The site on this target, Coil containing protein from Mukerjeevirus, poses a problem of mixed chemistry. Its helices set acidic and basic side chains close together, among histidines and a few hydrophobic residues. A binder has to replace the water around these polar groups with suitable partners while fitting the nonpolar surface between them.

Target sequence: MINWIRKYFHQRKLDRTNIAMHELMHIAHTCRTNLIRYQEMIEEGTSISTIRAISRQEDTDLGRTIAKHMCVLHGSDSAVMRESRKYLHNIINQAEAELGRPLHPALKTF

Starting nanobody (VHH): EVQLVESGGGLVQPGGSLRLSCAASGFTFSLRYMSWVRQAPGKGLEWVATISASGYYTDYVDSVKGRFTISRDNAKKSLYLQMNSLRAEDTAVYYCAASFYPGGPDDLDFDYRGQGTLVTVSS

Folding the sequences together gives this model.
């Protein structure tokens, strides 16, 4: 009984970690895609004021979503959680090196 | 302006199937958890299913597990609910809803909710 209960709660924590990792990877991809799209808009002659309005709204939505999932990753200091944060950090760093700029300020806090 | 427009409701016999759609605009669909909620005649809102922004995570109320499938297409800004093996108790107005946080039986506080589509399961 007690071992079954411990296994059940451990599995639920691993599931939450996997969900948060997948959603943050999706968010990092969205950040990358948005930055590419903003650069294309500049090259097409879209006004700077239009680009700033769009990016400000999208960055706010991204920051809120990042915050909700980062709480899951910071809620435990287990070896699995540390490796998950390290893996996500490496994916973010690779995308930032490719683009030559940061993806989003909130992604820097881990 | 945010819009969530449900479609695909109708009259169906018990054991039948329907596929609901929800078209979204006016917000960043690909960053939102999306949910289906329903309201049976004379009842309160009941959470039905949730899908995460990436589509990786899905969850369902127990009464529909194995019969209903939630899905999304982020490129088309669309949410779907495939409903199979329909029962009389599935009769309700179905709403799509968007949030930054996962929905569930205890969390019906959504940022946006559509106007609904009626599903009637009757002989």
């Amino acid at each position: 009984m007690i071992n079954w209960i411990r296994k059940y709660f451990h599995q639920r924590k691993l599931d939450r970690t996997n969900i948060a990792m997948h959603e943050l990877m999706h968010i990092a991809h969205t950040c990358r895609t948005n930055l590419i799209r903003y650069q294309e808009m500049i090259e097409e002659g879209t006004s700077i004021s239009t680009i700033r309005a769009i990016s400000r709204q999208e960055d706010t939505d991204l920051g809120r979503t990042i915050a909700k999932h980062m709480c899951v990753l910071h809620g435990s200091d287990s070896a699995v959680m540390r490796e998950s944060r390290k893996y996500l950090h490496n994916i973010i760093n690779q995308a930032e090196a490719e683009l030559g700029r940061p993806l989003h300020p909130a992604l820097k806090t881990f | 302006e945010v819009q969530l427009v449900e479609s695909g409701g109708g009259l169906v016999q018990p054991g039948g199937s329907l596929r609901l759609s929800c078209a979204a605009s006016g917000f960043t669909f690909s960053l939102r958890y999306m949910s289906w909620v329903r309201q049976a005649p004379g009842k309160g809102l009941e959470w039905v299913a949730t899908i995460s922004a990436s589509g990786y995570y899905t969850d369902y109320v127990d009464s529909v597990k194995g019969r209903f499938t939630i899905s999304r297409d982020n490129a088309k800004k669309s949410l779907y609910l495939q409903m199979n093996s329909l029962r009389a108790e599935d009769t309700a107005v179905y709403y799509c809803a968007a949030s930054f946080y996962p929905g569930g039986p205890d969390d019906l506080d959504f940022d946006y909710r559509g106007q609904g589509t009626l599903v009637t399961v009757s002989s």

All structures and outcomes here are computed predictions, and none has been checked by experiment. Numbering is sequential along each chain, not by an antibody scheme. Residues belong to the binder unless marked as the target's, and CDR1, CDR2 and CDR3 are its binding loops. Each variant is made from, and compared with, the best design so far, initially the starting nanobody.

## Variant 1

Q: After Gly55Thr and Phe100Met, is the binder predicted to attach better?

A: No, about as before, so neither mutation is kept. Position 55 in CDR2 makes no steady contact either way. In CDR3, Phe100 lies against target Asp61 and Arg64, whereas the flexible methionine meets target Arg64 and Thr65. Leu31 loses its packing with target Thr30, and Tyr33 with target His69.

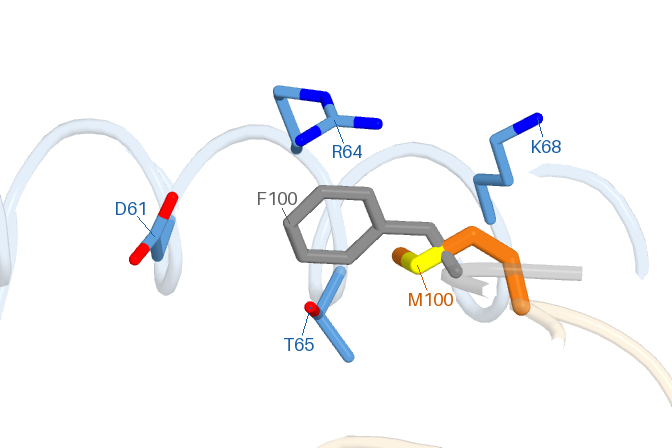
Phe100Met beside target Asp61, Arg64 and Thr65, with the old side chain gray, the new one orange and target residues blue. These views use one predicted model apiece and draw its polar contacts as dashes; only those that persist from model to model count as bonds in the text.

## Variant 2

Q: Are Thr28Val and Ser54Gly expected to enhance or reduce affinity?

A: They are expected to reduce it greatly, and are dropped. Thr28 in CDR1 hydrogen-bonds to target Asp61, while Ser54 in CDR2 bonds to target Glu23 through both backbone and side chain. The variant has no reliable pose, plausibly because each mutation takes a hydroxyl away from a carboxylate.

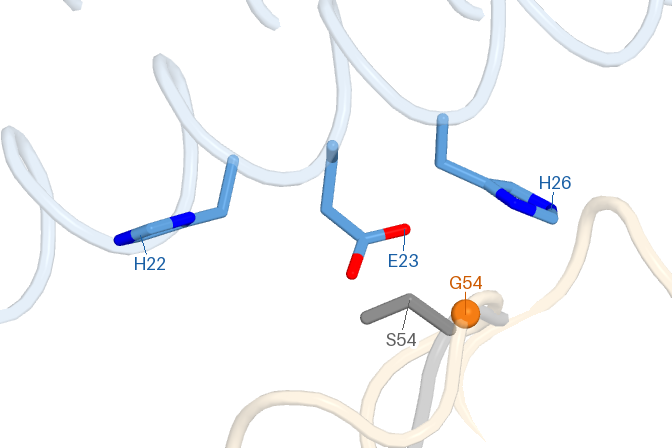
Ser54Gly near target His22, Glu23 and His26.

## Variant 3

Q: If Leu31Tyr, Ala53Leu, Ser54Asn and Asp111Trp were the only differences, would predicted binding remain the same?

A: No, it would fall sharply. Leu31 normally nestles against target Thr30, Asp61 and Leu62, Ala53 and Ser54 bond to target Glu23, and Asp111 in CDR3 grazes target Arg64. Every replacement is larger, so crowding may explain why this variant cannot be placed confidently.

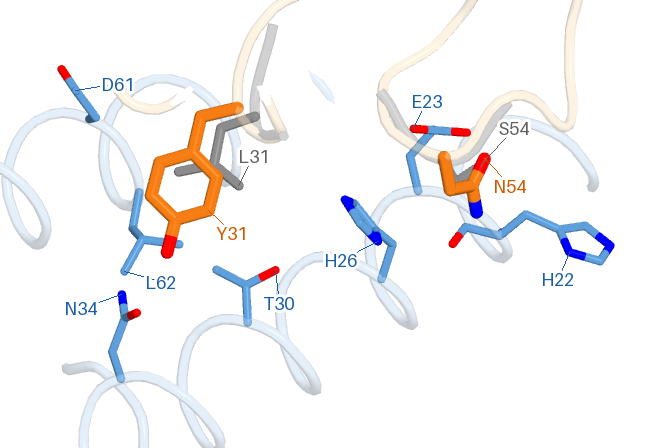
Leu31Tyr and Ser54Asn laid onto the earlier pose, near target Glu23, Thr30 and Leu62.

## Variant 4

Q: If we introduce Ser52Asn, Ala53Asn, Phe100Met and Tyr101Gly, should we expect improvement?

A: No, expect a large decline. Ser52 and the Ala53 backbone originally hydrogen-bond to target Glu23, and the CDR3 rings rest on target Asp61, Arg64 and Lys68. The new pose is uncertain. Asparagine can donate hydrogen bonds, but may fit poorly around that glutamate.

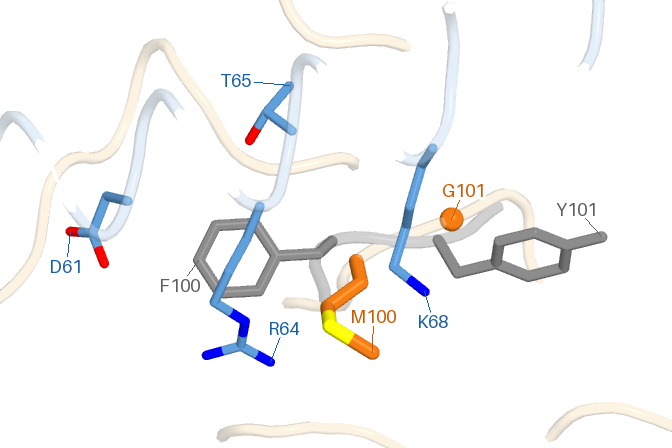
Phe100Met and Tyr101Gly laid onto the earlier pose, near target Arg64, Thr65 and Lys68.

## Variant 5

Q: Does the modelled binder attach better after Thr28Asn and Tyr101Phe?

A: No, it is predicted to attach less well. Asparagine alters the reach of the group bonding to target Asp61, and phenylalanine removes the hydroxyl from the ring against target Lys68. Without a dependable pose, either could be responsible.

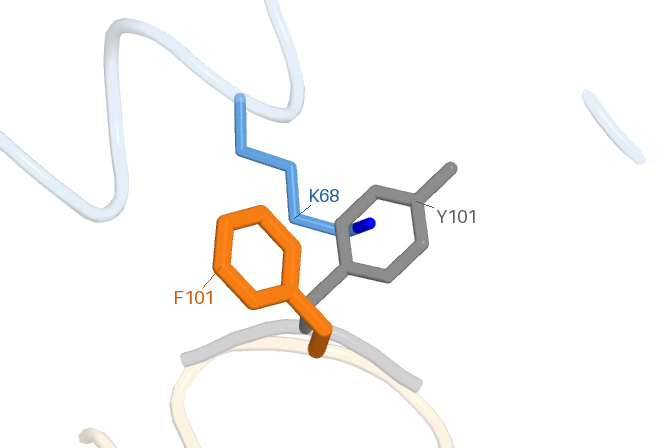
Tyr101Phe beside target Lys68.

## Variant 6

Q: Should Ala53Gly, Tyr56Phe, Tyr57Phe and Tyr101Arg be affinity-enhancing or affinity-reducing?

A: They are expected to be strongly reducing. Both CDR2 tyrosines start against target Ile19, with Tyr56 also touching target Asn18 and His22. The new contacts are unresolved. Glycine may loosen the backbone facing target Glu23, and arginine may be repelled by target Lys68.

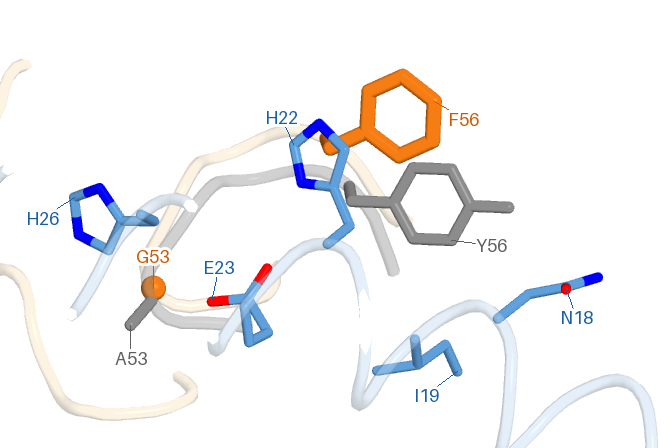
Tyr56Phe and Ala53Gly near target Ile19, His22 and Glu23.

## Variant 7

Q: With only Tyr33Phe and Tyr101Phe, would computed binding stay the same?

A: No, it would decrease greatly. Tyr33 in CDR1 both leans on and hydrogen-bonds to target His69, while Tyr101 lies against target Lys68. Only hydroxyls are removed, yet no clear pose remains. Losing the histidine bond is a plausible cause, though it is not tested alone.

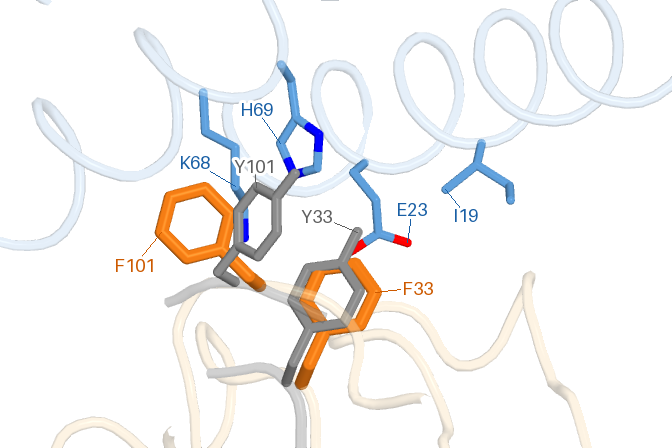
Tyr33Phe and Tyr101Phe near target Glu23, Lys68 and His69.

## Variant 8

Q: Should we expect Leu31Gln, Ala53Tyr, Gly55Asn and Tyr57Val to improve the binder?

A: No, expect a steep decline. With no trustworthy pose, the old contacts offer the only clues. Glutamine brings polarity where leucine meets target Leu62, tyrosine adds bulk beside target Glu23, and valine offers less surface to target Ile19. Gly55 has no steady contact to lose.

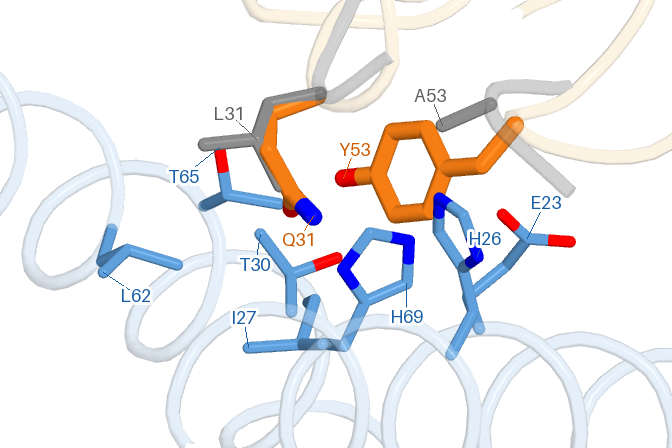
Leu31Gln and Ala53Tyr laid onto the earlier pose, near target Glu23, Ile27 and Leu62.

## Variant 9

Q: After Ser52Gly, Ser54Asn, Tyr57Pro and Asp111Phe, is attachment predicted to be better?

A: No, it is predicted to be far weaker. Both serine hydroxyls serving target Glu23 disappear, proline replaces the ring on target Ile19, and the negative charge near target Arg64 goes. The pose is unsettled, perhaps because CDR2 loses both bonding groups and shape.

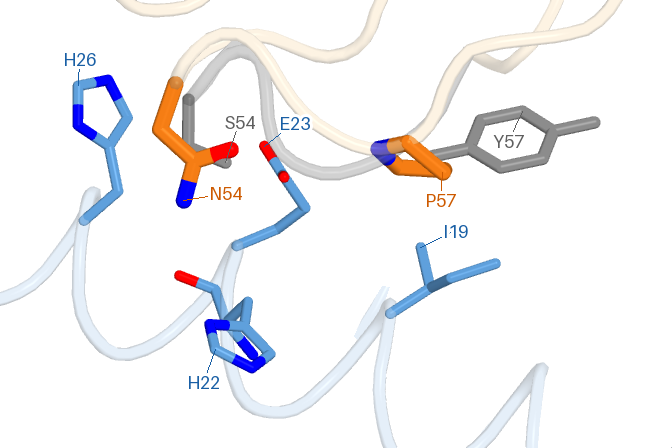
Ser54Asn and Tyr57Pro laid onto the earlier pose, near target Ile19, His22 and Glu23.

## Variant 10

Q: Are Thr28Asn, Tyr33Phe, Ala53Pro and Tyr101Phe expected to raise or lower affinity?

A: They are expected to lower it greatly. The original residues hydrogen-bond to target Asp61, His69 and Glu23 and touch target Lys68. No firm pose emerges, but proline lacks the backbone NH that Ala53 offers the glutamate, which may compound the loss of hydroxyls.

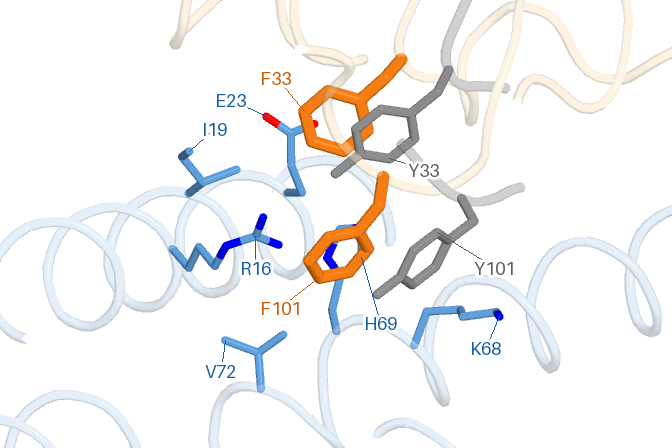
Tyr101Phe and Tyr33Phe near target Lys68, His69 and Val72.

## Variant 11

Q: If Phe100Met and Tyr101Gly were the only differences, would predicted binding remain the same?

A: No, it would increase, and this becomes the best design so far. Position 100 trades packing with target Asp61 for target Thr65, keeping target Arg64. Glycine only brushes target Lys68, where the tyrosine rested. In CDR1, Arg32 gains a salt bridge to target Asp61, perhaps because removing the rings makes room.

Phe100Met brings no gain alongside Gly55Thr in variant 1, hinting that glycine or the pairing matters. The same pair appears in variant 4, so the decline there points to its CDR2 mutations.

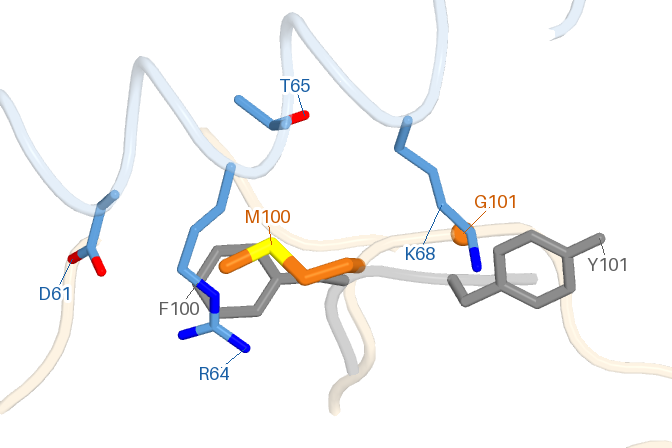
Phe100Met and Tyr101Gly near target Asp61, Arg64, Thr65 and Lys68.

## Variant 12

Q: If we introduce Ser30Pro, Leu31Gly, Arg32Asn and Ser54Asn, should we expect improvement?

A: No, expect a large decline. CDR1 gives up its leucine packing and its new salt bridge to target Asp61. Proline may also disturb Ser30's backbone bond to target His26, and Asn54 the bonding to target Glu23, but the pose is too uncertain to tell.

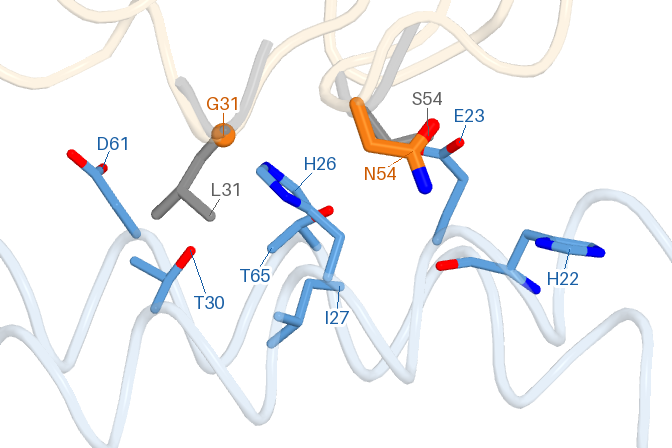
Leu31Gly and Ser54Asn laid onto the earlier pose, near target Glu23, Thr30 and Asp61.

## Variant 13

Q: Is the binder predicted to attach better with Ser30Thr, Ala53Leu, Ser54Tyr and Tyr57His?

A: No, much less well. The small residues being replaced contact target His26 and Glu23, and Tyr57 covers target Ile19. No convincing placement is found. Bulky leucine and tyrosine may keep the CDR2 backbone away from the glutamate.

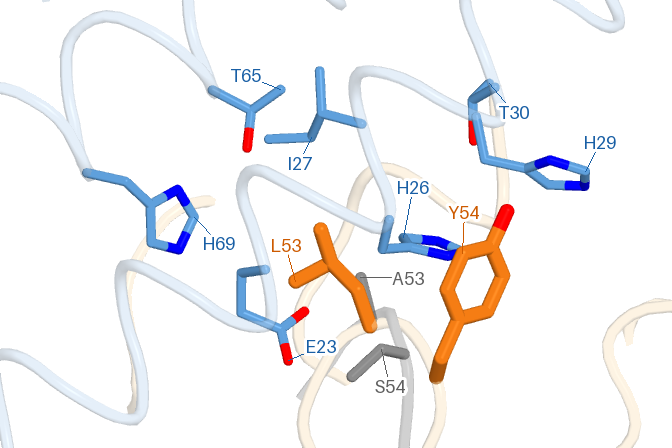
Ser54Tyr and Ala53Leu laid onto the earlier pose, near target Glu23, His26 and Ile27.

## Variant 14

Q: Should Tyr33Asn, Ser52Arg, Ala53Tyr and Asp111Glu enhance or reduce affinity?

A: A large reduction is expected. The new contacts are unclear. Arginine complements target Glu23 in charge, but may be too long for Ser52's place, especially beside a new tyrosine. Asn33 probably falls short of target His69, while Glu111 preserves the charge near target Arg64.

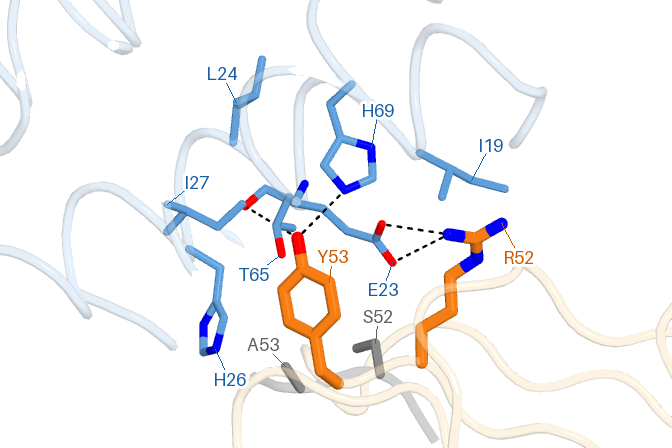
Ala53Tyr and Ser52Arg near target Glu23, His26 and His69.

## Variant 15

Q: Would Ser30Gly, Ala53Leu, Met100Phe and Gly101Phe leave modelled binding unchanged?

A: No, it would drop sharply. Rings return to the positions facing target Arg64, Thr65 and Lys68, possibly undoing the earlier gain. Added flexibility near target His26 or bulk near target Glu23 could also contribute, and there is no reliable pose to help decide.

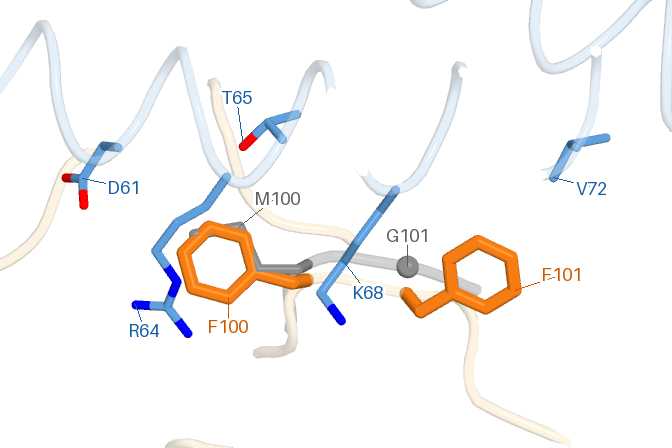
Met100Phe and Gly101Phe near target Arg64, Thr65 and Lys68.

## Variant 16

Q: Should we expect a better binder from Leu31Ser and Tyr56Leu?

A: No, expect a much poorer one. Small, polar serine seems unable to replace leucine against target Thr30, Asp61 and Leu62. Position 56 also loses the ring touching target Ile19 and His22. The pose is doubtful, and the effects cannot be separated.

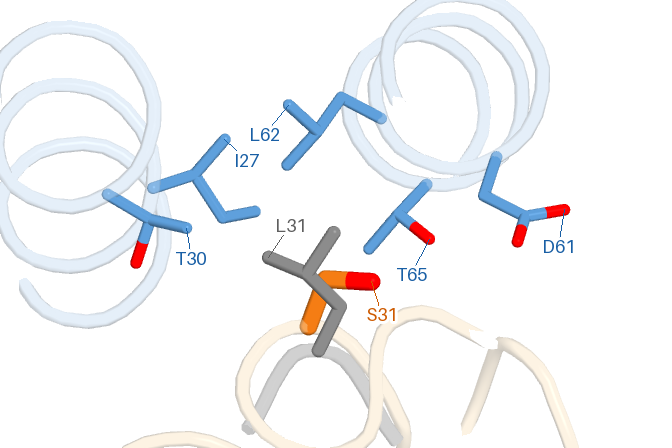
Leu31Ser near target Thr30, Asp61 and Leu62.

## Variant 17

Q: After Ser30His, Gly55Thr, Tyr56Gln and Asp59Tyr, is the binder predicted to attach better?

A: Yes, far better, and this becomes the best design so far. The pose shifts. Position 30 exchanges a backbone bond to target His26 for a histidine hydrogen bond to target Glu58. In CDR2, Asp59 has no steady partner, but its tyrosine replacement reaches target Ile19, a hydrophobic surface suited to a ring. Gln56 gives up the packing with target Ile19 and His22, and position 55 remains unengaged.

Elsewhere, Tyr57 gains a hydrogen bond to target His22, Thr28 settles against target Asp61, and Tyr33 against target Glu23, while Leu31 leaves target Thr30. The gain may reflect this overall reseating, and no single mutation can be credited.

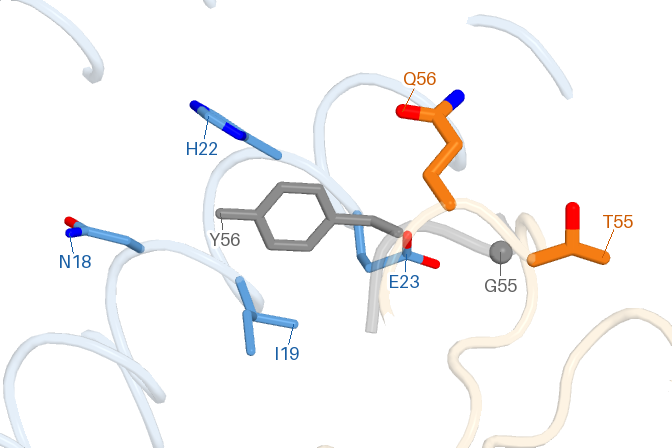
Tyr56Gln and Gly55Thr near target Asn18, Ile19, His22 and Glu23.

## Variant 18

Q: Are Thr28Arg and Tyr33Met expected to enhance or reduce affinity?

A: They are expected to reduce it greatly. Thr28 fits against target Gln57 and Asp61, and Tyr33 against target Glu23 and His69, with hydrogen bonds to the aspartate and histidine respectively. The variant cannot be placed securely. Methionine has neither ring nor hydroxyl, and arginine may be too long despite its favorable charge.

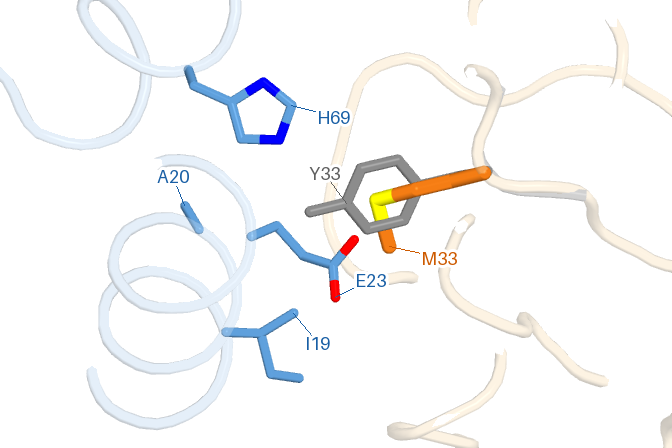
Tyr33Met laid onto the earlier pose, near target Ile19, Glu23 and His69.

## What this target wants

The best design overall is variant 17, carrying Ser30His, Gly55Thr, Tyr56Gln, Asp59Tyr, Phe100Met and Tyr101Gly. It is predicted to bind far better than the start, with moderate confidence in its interface.

Final sequence: EVQLVESGGGLVQPGGSLRLSCAASGFTFHLRYMSWVRQAPGKGLEWVATISASTQYTYYVDSVKGRFTISRDNAKKSLYLQMNSLRAEDTAVYYCAASMGPGGPDDLDFDYRGQGTLVTVSS

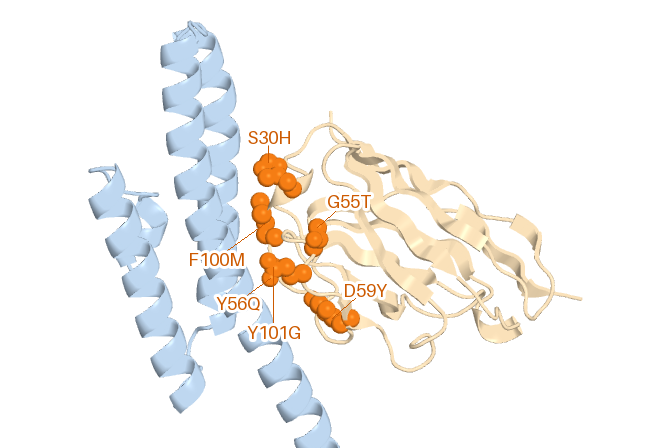
The final complex, with the target pale blue, the binder pale orange and side chains that differ from the start as orange spheres.

The predictions favor a compact Ser52, Ala53 and Ser54 segment that offers hydroxyls and backbone hydrogen bonds to target Glu23. In CDR1, they favor Thr28 and Arg32 as polar partners for target Asp61, His30 for target Glu58, hydrophobic Leu31 against target Leu62, and Tyr33's ring and hydroxyl at target His69.

Aromatic Tyr57 and Tyr59 cover target Ile19, and in that setting position 56 needs no ring. Flexible Met100, next to Gly101, lies along target Asp61, Arg64, Thr65 and Lys68. The final model also pairs framework Asp62 with target Arg12 and CDR3 Asp106 with target Arg16, and sets Pro102 against target Arg16 and Val72, though no variant tests these.

The predictions argue against enlarging or loosening positions 52 to 54, removing the hydroxyls at 28 and 33, or replacing Leu31. Because these mutations always come in combinations, each warning about an individual position remains an inference.